Scientist: What surface of the target does this antibody Fv cover?

Colleague: Mostly a stretch of beta strands, with one loop at the edge, on a SPOR domain-containing protein from Roseobacteraceae. It mixes hydrophobic side chains with lysines and glutamates. All structures and binding effects here are inferred by computation, not observed.

Scientist: The target sequence, possibly one domain of the protein, is: MTPQKRIPLSLLGAATGLILASLATGAQAACYVEFKAKKDNPLQLFHEVVRIEGPCTQANARAQLQQRLARQGITLLKVMSVRDE

The starting antibody is: VH: DVQLQESGPSLVKPSQTLSLTCSVTGDSISSGSWSWIRKFPGNRLEYMGYVPNRGFKGYNPSLKSRISITRDTSKNQYYLDLNSVTTEDTATYYCANVYGGYWGQGTLVTVSA VL: DIVLTQSPATLSVTPGNSVSLSCRASQSVDQLLHWYQQKSHESPRLLIKYTSVLESGIPSRFRGRGRGTRFRLSINSVETEDFGMYFCQQAEDTISTFGGGTKLEIK

The two are predicted to dock like this:
């Protein structure tokens, strides 16, 4: 029996920019978002932290991530937390 | 194939710090989230906490003042530190990825004088 | 904290019969509910993730269903290797919790 191969989110992000953290330049505050997501067929579950742009709020994180992840066939399940630095 | 292995002392005295290491092979801990779970005598499982990347972490509130979970991506290891242990911390400690597909074999830690 | 209540605490069954195990959550966990088997002296083994998706290598006699606060694990035609403890886990909240377990034992 061949073991089911799981694709880590970092590999998916490398192909699409999900894991491409932009280098913050200078004094810009960066907003980071902890989230849970899934991809179907086969099911893969994600719990990751990525950078987002714009206001560091739950609403902006949900909207921006939902759009970004959907381009990769990934469904956002929940924004866990946001944190500016 | 992903493998996790706990290592550390099997006996710790009360008031000391319990320190464990999880060594991961077959996958990188630089992505995903990695957790510690313990099983008490009597078969109760307790989720202790997890660490994703970028300094985020989640700790069980019952342990928040005593627990620290850290990682070293260059060694592909992550760590549990539990301060000020008592005999009630006697348990089998497991490392696991957050979605629970991969678990270490578990290590029994006994806290006694 | 989200409390998961598993019932029954112990379930005795003759091999070949089917069983169903219950997990009830104190608040909705949507579909972020997982099932584990743990035999004596072994680590927990993930059976079912996201309510109903079998983990690779798990026999199809295992089936999960539910949503929100009520979940069940079914085992069709229990085999002798199926005896042991079964735990549900919610992963909706920031800190996951486990049910108290159901012991499946031979009748």

Where does each chain sit?

Colleague: Numbering runs sequentially along each chain, with H: for heavy, L: for light and no prefix for the target. The heavy chain covers Y32, E34, R83 and the run from L45 to V49. The light chain meets K36, K38, L43, L77 and K78. Each step mutates the parent sequence, meaning the best design so far.

Scientist: What does H:P52R/H:F56T do?

Colleague: It is predicted to impair binding severely. In CDR-H2, H:P52 rests on V49, while the H:F56 ring spans Y32, E34, V49 and R83. The mutant has no reliable placement, so its contacts are unknown. Losing that broad ring and putting a charge beside V49 could both contribute.

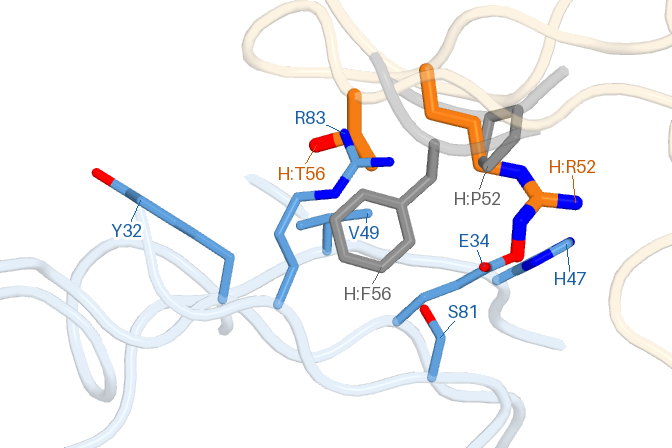
H:P52R/H:F56T near Y32, E34, V49 and R83, with old side chains in gray, new ones in orange and target residues in blue. The close-ups each come from a single predicted structure, whose polar contacts are dashed; the text goes by what most predictions agree on, which may be fewer bonds.

Scientist: And L:Y50W/L:D93H?

Colleague: A large loss of binding is predicted. L:Y50 in CDR-L2 lies against K38 and L43, and the backbone of L:D93 in CDR-L3 hydrogen-bonds to K36. The mutant's position is again uncertain. Tryptophan may be too bulky, or an acid may matter near the target's lysines.

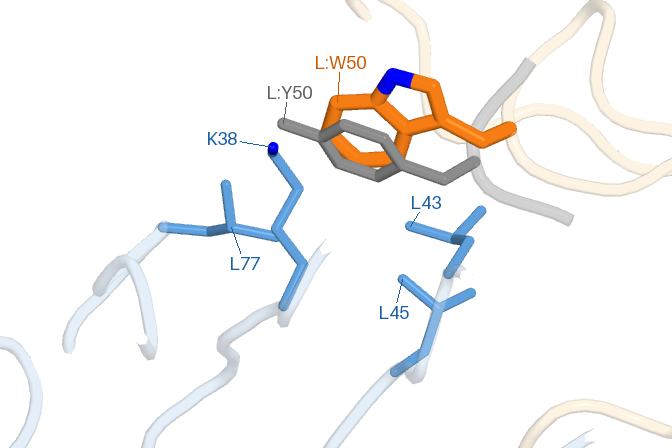
L:Y50W with K38, L43, L45 and L77.

Scientist: How about H:R54Y/L:E92Y?

Colleague: This pair is predicted to improve binding and becomes the parent sequence. H:R54 touches Y32 and V49, and the tyrosine keeps the V49 contact. L:Y92 trades the glutamate's salt bridge with K78 for packing against that lysine, preserving the backbone hydrogen bond. H:Y99 also gains a bond to the L45 backbone. Rings may suit valine and the lysine's hydrocarbon stem, though neither mutation can be credited alone.

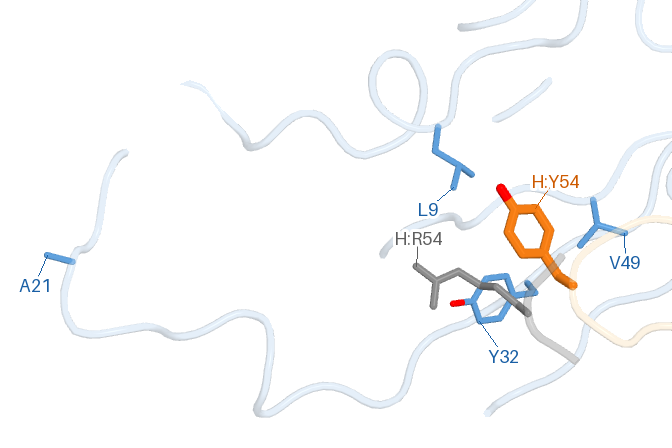
H:R54Y with Y32 and V49.

Scientist: What about H:Y50R/L:L32I?

Colleague: Together they are predicted to impair binding. H:Y50 hydrogen-bonds to E34 and packs against both E34 and H47. Arginine makes a salt bridge with E34 and still meets H47, while L:I32 sits more firmly on L77. However, H:S33 loses its bond to the H47 backbone and H:P52 leaves V49. Those losses may outweigh the new charge pair.

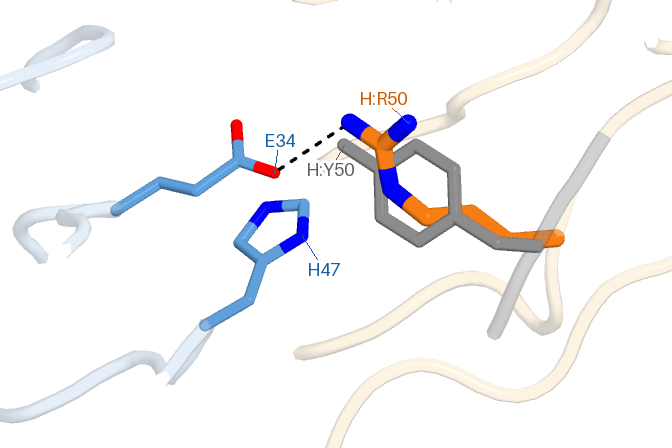
H:Y50R with E34 and H47, the old binder overlaid on the new pose.

Scientist: Does H:D27N/H:S31Y change anything?

Colleague: Predicted binding is essentially unchanged, so the parent sequence stays. Neither CDR-H1 position has a lasting contact beforehand. Afterwards H:N27 still has none, and H:Y31 only grazes E48. Some contacts rearrange around H:S33 and H:Y99, but the mutated positions seem peripheral.

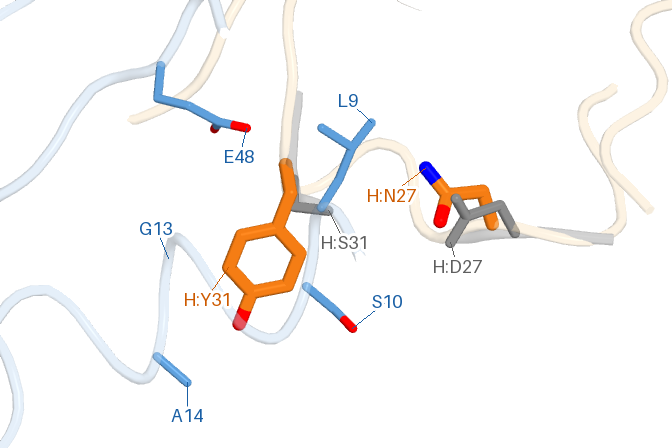
H:D27N/H:S31Y with L9, S10, G13, A14 and E48, the old binder overlaid on the new pose.

Scientist: What happens with L:A91L?

Colleague: It is predicted to impair binding greatly. Alanine and leucine both hydrogen-bond to K36 through the backbone, so the longer side chain adds no contact of its own. The antibody shifts, and H:S33 and H:Y99 lose their bonds to the backbones of H47 and L45. There may be too little room for leucine.

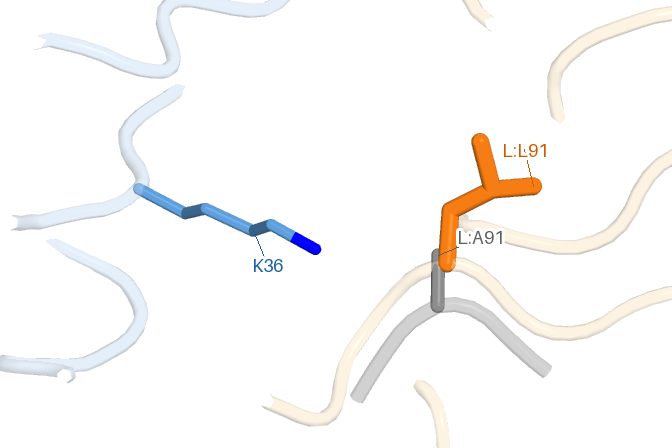
L:A91L with K36.

Scientist: And L:L32Y, in CDR-L1?

Colleague: The prediction is for much weaker binding. Leucine just brushes L77, whereas tyrosine presses against L77 and K36. But the antibody moves, breaking the L:Y92 bond to K78 and pulling H:Y54 off V49 and H:F56 off E34. The ring seems to gain local contact at the expense of the wider fit.

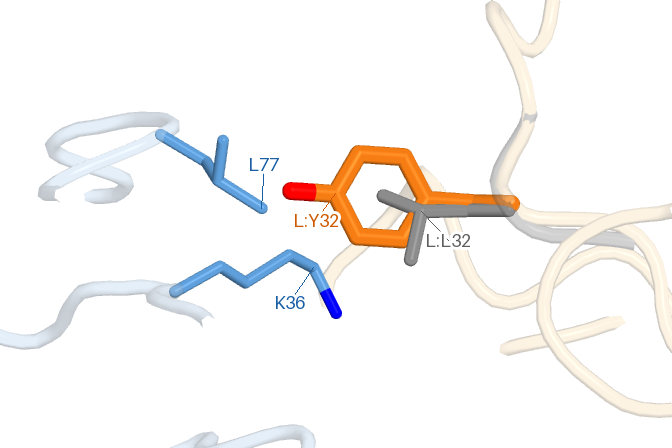
L:L32Y with K36 and L77, the old binder overlaid on the new pose.

Scientist: What does L:T94L give?

Colleague: Binding is predicted to be sharply impaired. This CDR-L3 threonine makes only glancing contact with M80, and with leucine no dependable pose emerges. Crowding is possible, but the contacts don't explain so large an effect.

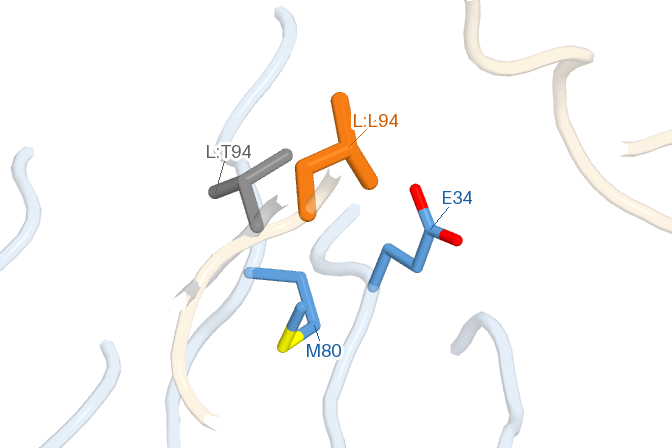
L:T94L with E34 and M80.

Scientist: How does H:S33T/H:Y99R fare?

Colleague: This step is predicted to impair binding heavily. H:S33 hydrogen-bonds to the H47 backbone, and H:Y99 in CDR-H3 lies along L45, F46 and H47, bonding to their backbones. The mutant cannot be placed with confidence. Threonine's extra methyl may crowd the strand, or arginine may be repelled by nearby K36.

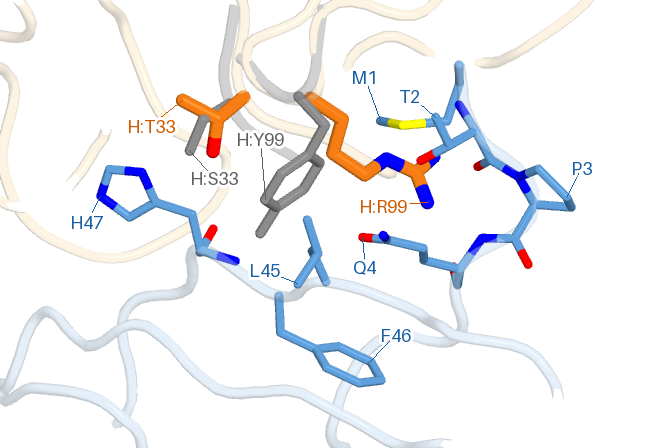
H:S33T/H:Y99R with L45, F46 and H47, the variant overlaid on the earlier pose.

Scientist: What about H:P52L?

Colleague: It is predicted to improve binding, and it joins the parent sequence. Proline touches only V49, while leucine reaches E34, H47 and V49, probably filling the space between them without adding charge. H:S33 switches from the backbone of H47 to its side chain. H:Y99 gives up its bonds to the L45 and F46 backbones and engages K36.

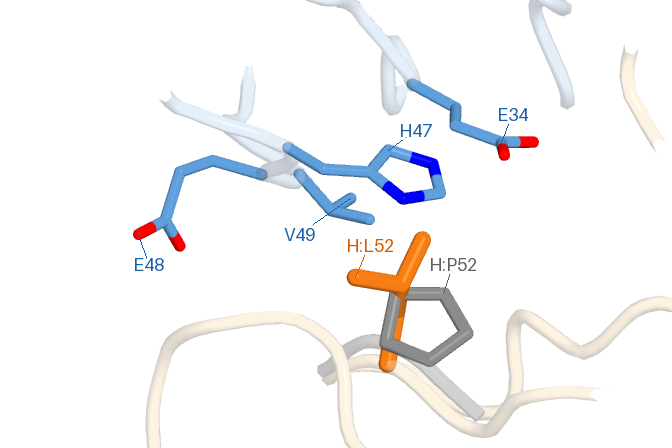
H:P52L with E34, H47, E48 and V49.

Scientist: And H:S33Y/H:F56E?

Colleague: A steep drop in binding is predicted. H:Y33 still lies against H47 but lacks serine's hydrogen bond. H:E56 keeps V49 and forms a salt bridge with R83, yet loses the ring's packing on Y32 and brings a negative charge close to E34. The antibody shifts, and the H:G32 backbone lets go of E48. Either mutation could be responsible.

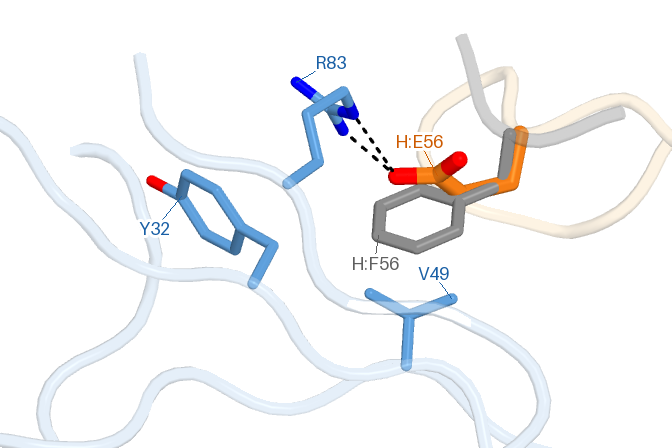
H:F56E with Y32, V49 and R83, the old binder overlaid on the new pose.

Scientist: What comes of L:Y50H/L:T94I?

Colleague: They are predicted to impair binding. In this parent sequence, L:Y50 covers K38, L43 and L77. Histidine holds K38 and picks up L45, but loses the other two leucines. L:I94 packs more closely on M80 than threonine does. The smaller ring may cover the leucines less well, or the larger residue at L:94 may be unwelcome.

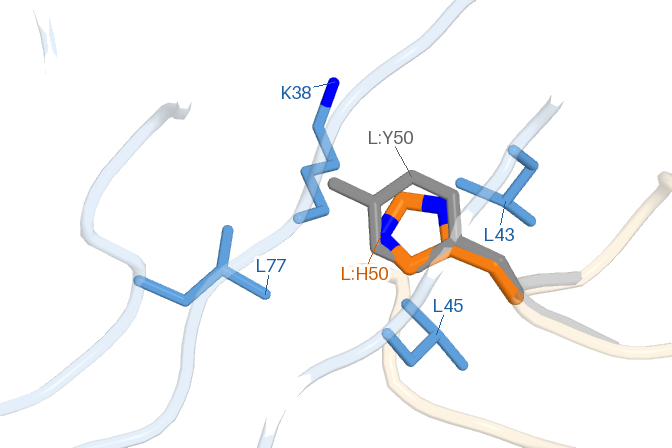
L:Y50H with K38, L43, L45 and L77, the old binder overlaid on the new pose.

Scientist: What does L:A91L do with H:L52 in place?

Colleague: Here too it is predicted to impair binding, though less drastically. Leucine keeps the backbone bond to K36 and now reaches L45, and L:D30 gains a salt bridge with K38. Yet the antibody shifts, separating H:G32 from E48 and L:K49 from L43. Displacement in both backgrounds suggests that this position needs a small side chain.

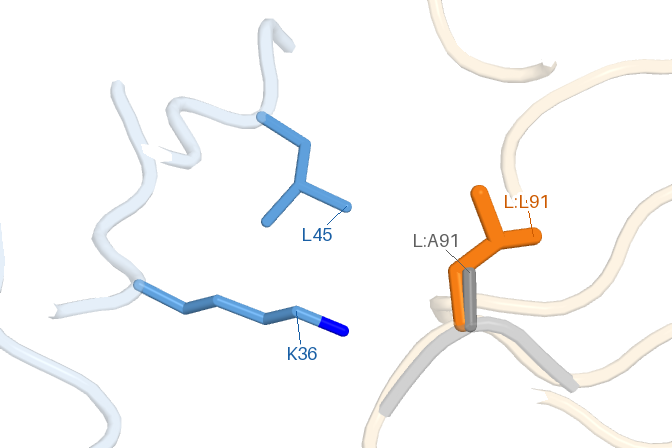
L:A91L with K36 and L45, the old binder overlaid on the new pose.

Scientist: How about L:Y50A/L:V53P?

Colleague: Binding is predicted to suffer. Alanine retains L43 but cannot reach K38 or L77 as tyrosine does. Proline touches L43, like the valine it replaces. New contacts elsewhere with L45 and K78 apparently don't compensate. The missing ring is a plausible cause, although proline could also strain CDR-L2.

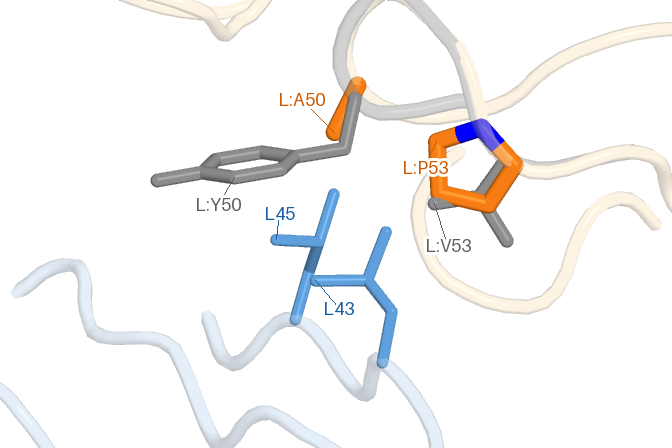
L:Y50A/L:V53P with L43 and L45, the old binder overlaid on the new pose.

Scientist: And H:Y99E?

Colleague: This mutation is predicted to improve binding and is carried forward. Tyrosine hydrogen-bonds to K36 and packs against K36, L45 and H47. Glutamate leaves K36 and lies along L45, F46 and H47. Framework residue L:K49 gains L45, while L:D93 loses its bond to K36. A slimmer, acidic side chain may suit this lysine-rich neighborhood, but no salt bridge appears, so the contacts only partly explain the gain.

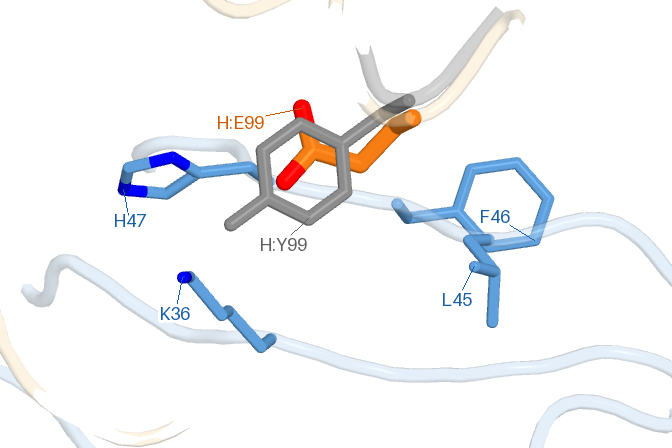
H:Y99E with K36, L45, F46 and H47.

Scientist: What does L:T94S do?

Colleague: It is predicted to leave binding about the same, and the parent sequence keeps threonine. Serine skims M80, as threonine does, and also E34. Next door, L:D93 regains its bond to K36 and forms a salt bridge with K78, without clear benefit. Small polar residues seem to be tolerated here.

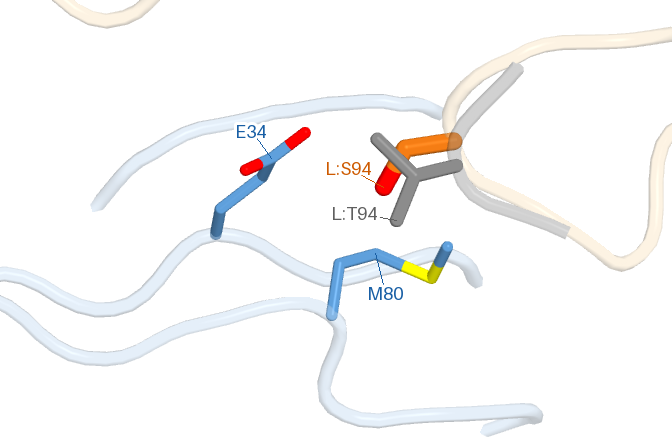
L:T94S with E34 and M80, the old binder overlaid on the new pose.

Scientist: And H:S33F?

Colleague: On its own, it is predicted to impair binding severely. Phenylalanine touches H47 but cannot make serine's hydrogen bond. The antibody shifts, H:G32 loses E48, H:E99 comes away from F46 and H47, and L:R67 ends up near the like-charged K38. As with tyrosine here, the ring probably pushes the heavy chain off the strand.

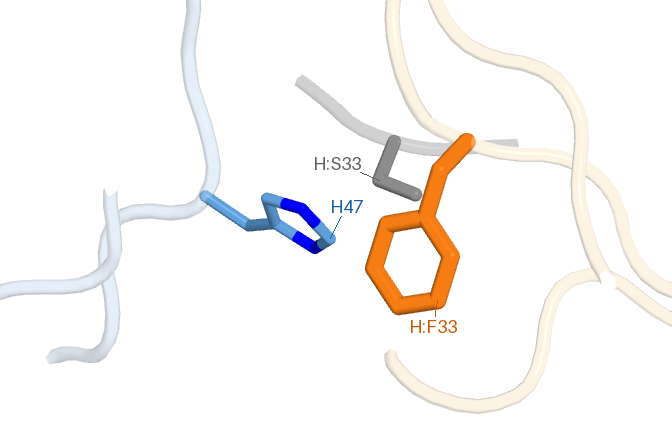
H:S33F with H47.

Scientist: Which design comes out best overall?

Colleague: The one carrying H:P52L/H:R54Y/H:Y99E/L:E92Y. It is predicted to bind far better than the starting antibody, with a confidently modelled interface.

Its sequence is: VH: DVQLQESGPSLVKPSQTLSLTCSVTGDSISSGSWSWIRKFPGNRLEYMGYVLNYGFKGYNPSLKSRISITRDTSKNQYYLDLNSVTTEDTATYYCANVEGGYWGQGTLVTVSA VL: DIVLTQSPATLSVTPGNSVSLSCRASQSVDQLLHWYQQKSHESPRLLIKYTSVLESGIPSRFRGRGRGTRFRLSINSVETEDFGMYFCQQAYDTISTFGGGTKLEIK

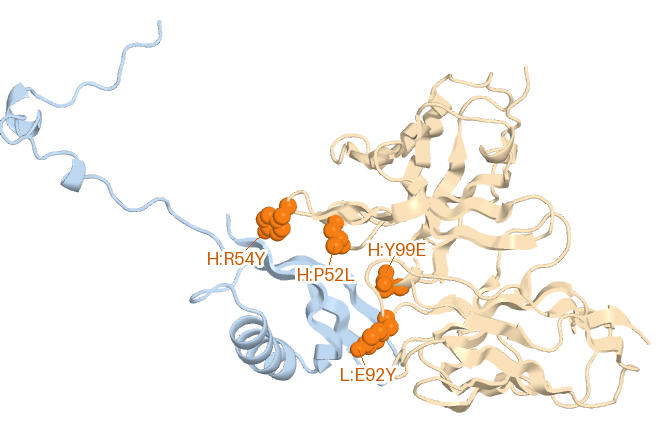
The whole final complex, with the target in pale blue, the binder in pale orange and the side chains that differ from the start as orange spheres.

Scientist: So what does this target want from a binder?

Colleague: On the heavy chain, the predictions favor uncharged packing over Y32, E34, H47 and V49, with leucine at H:52 and aromatic rings at H:50, H:54 and H:56. They favor a small serine at H:33 bonding to H47, the H:G32 backbone holding E48, and glutamate at H:99 along L45 to H47.

On the light chain, they favor tyrosine at L:50 over K38 and L77, with L:K49 and L:V53 covering L43. A small L:A91 and the aromatic L:Y92 make backbone bonds to K36 and K78. The support for H:50, H:54, H:56, L:50 and L:92 comes from paired mutations, so it is less certain.

The predictions argue against extra bulk at H:33, L:32, L:91 and L:94, and against trading the rings at H:50 or H:56 for salt bridges. A new contact seems to help only if the antibody stays seated on the strands.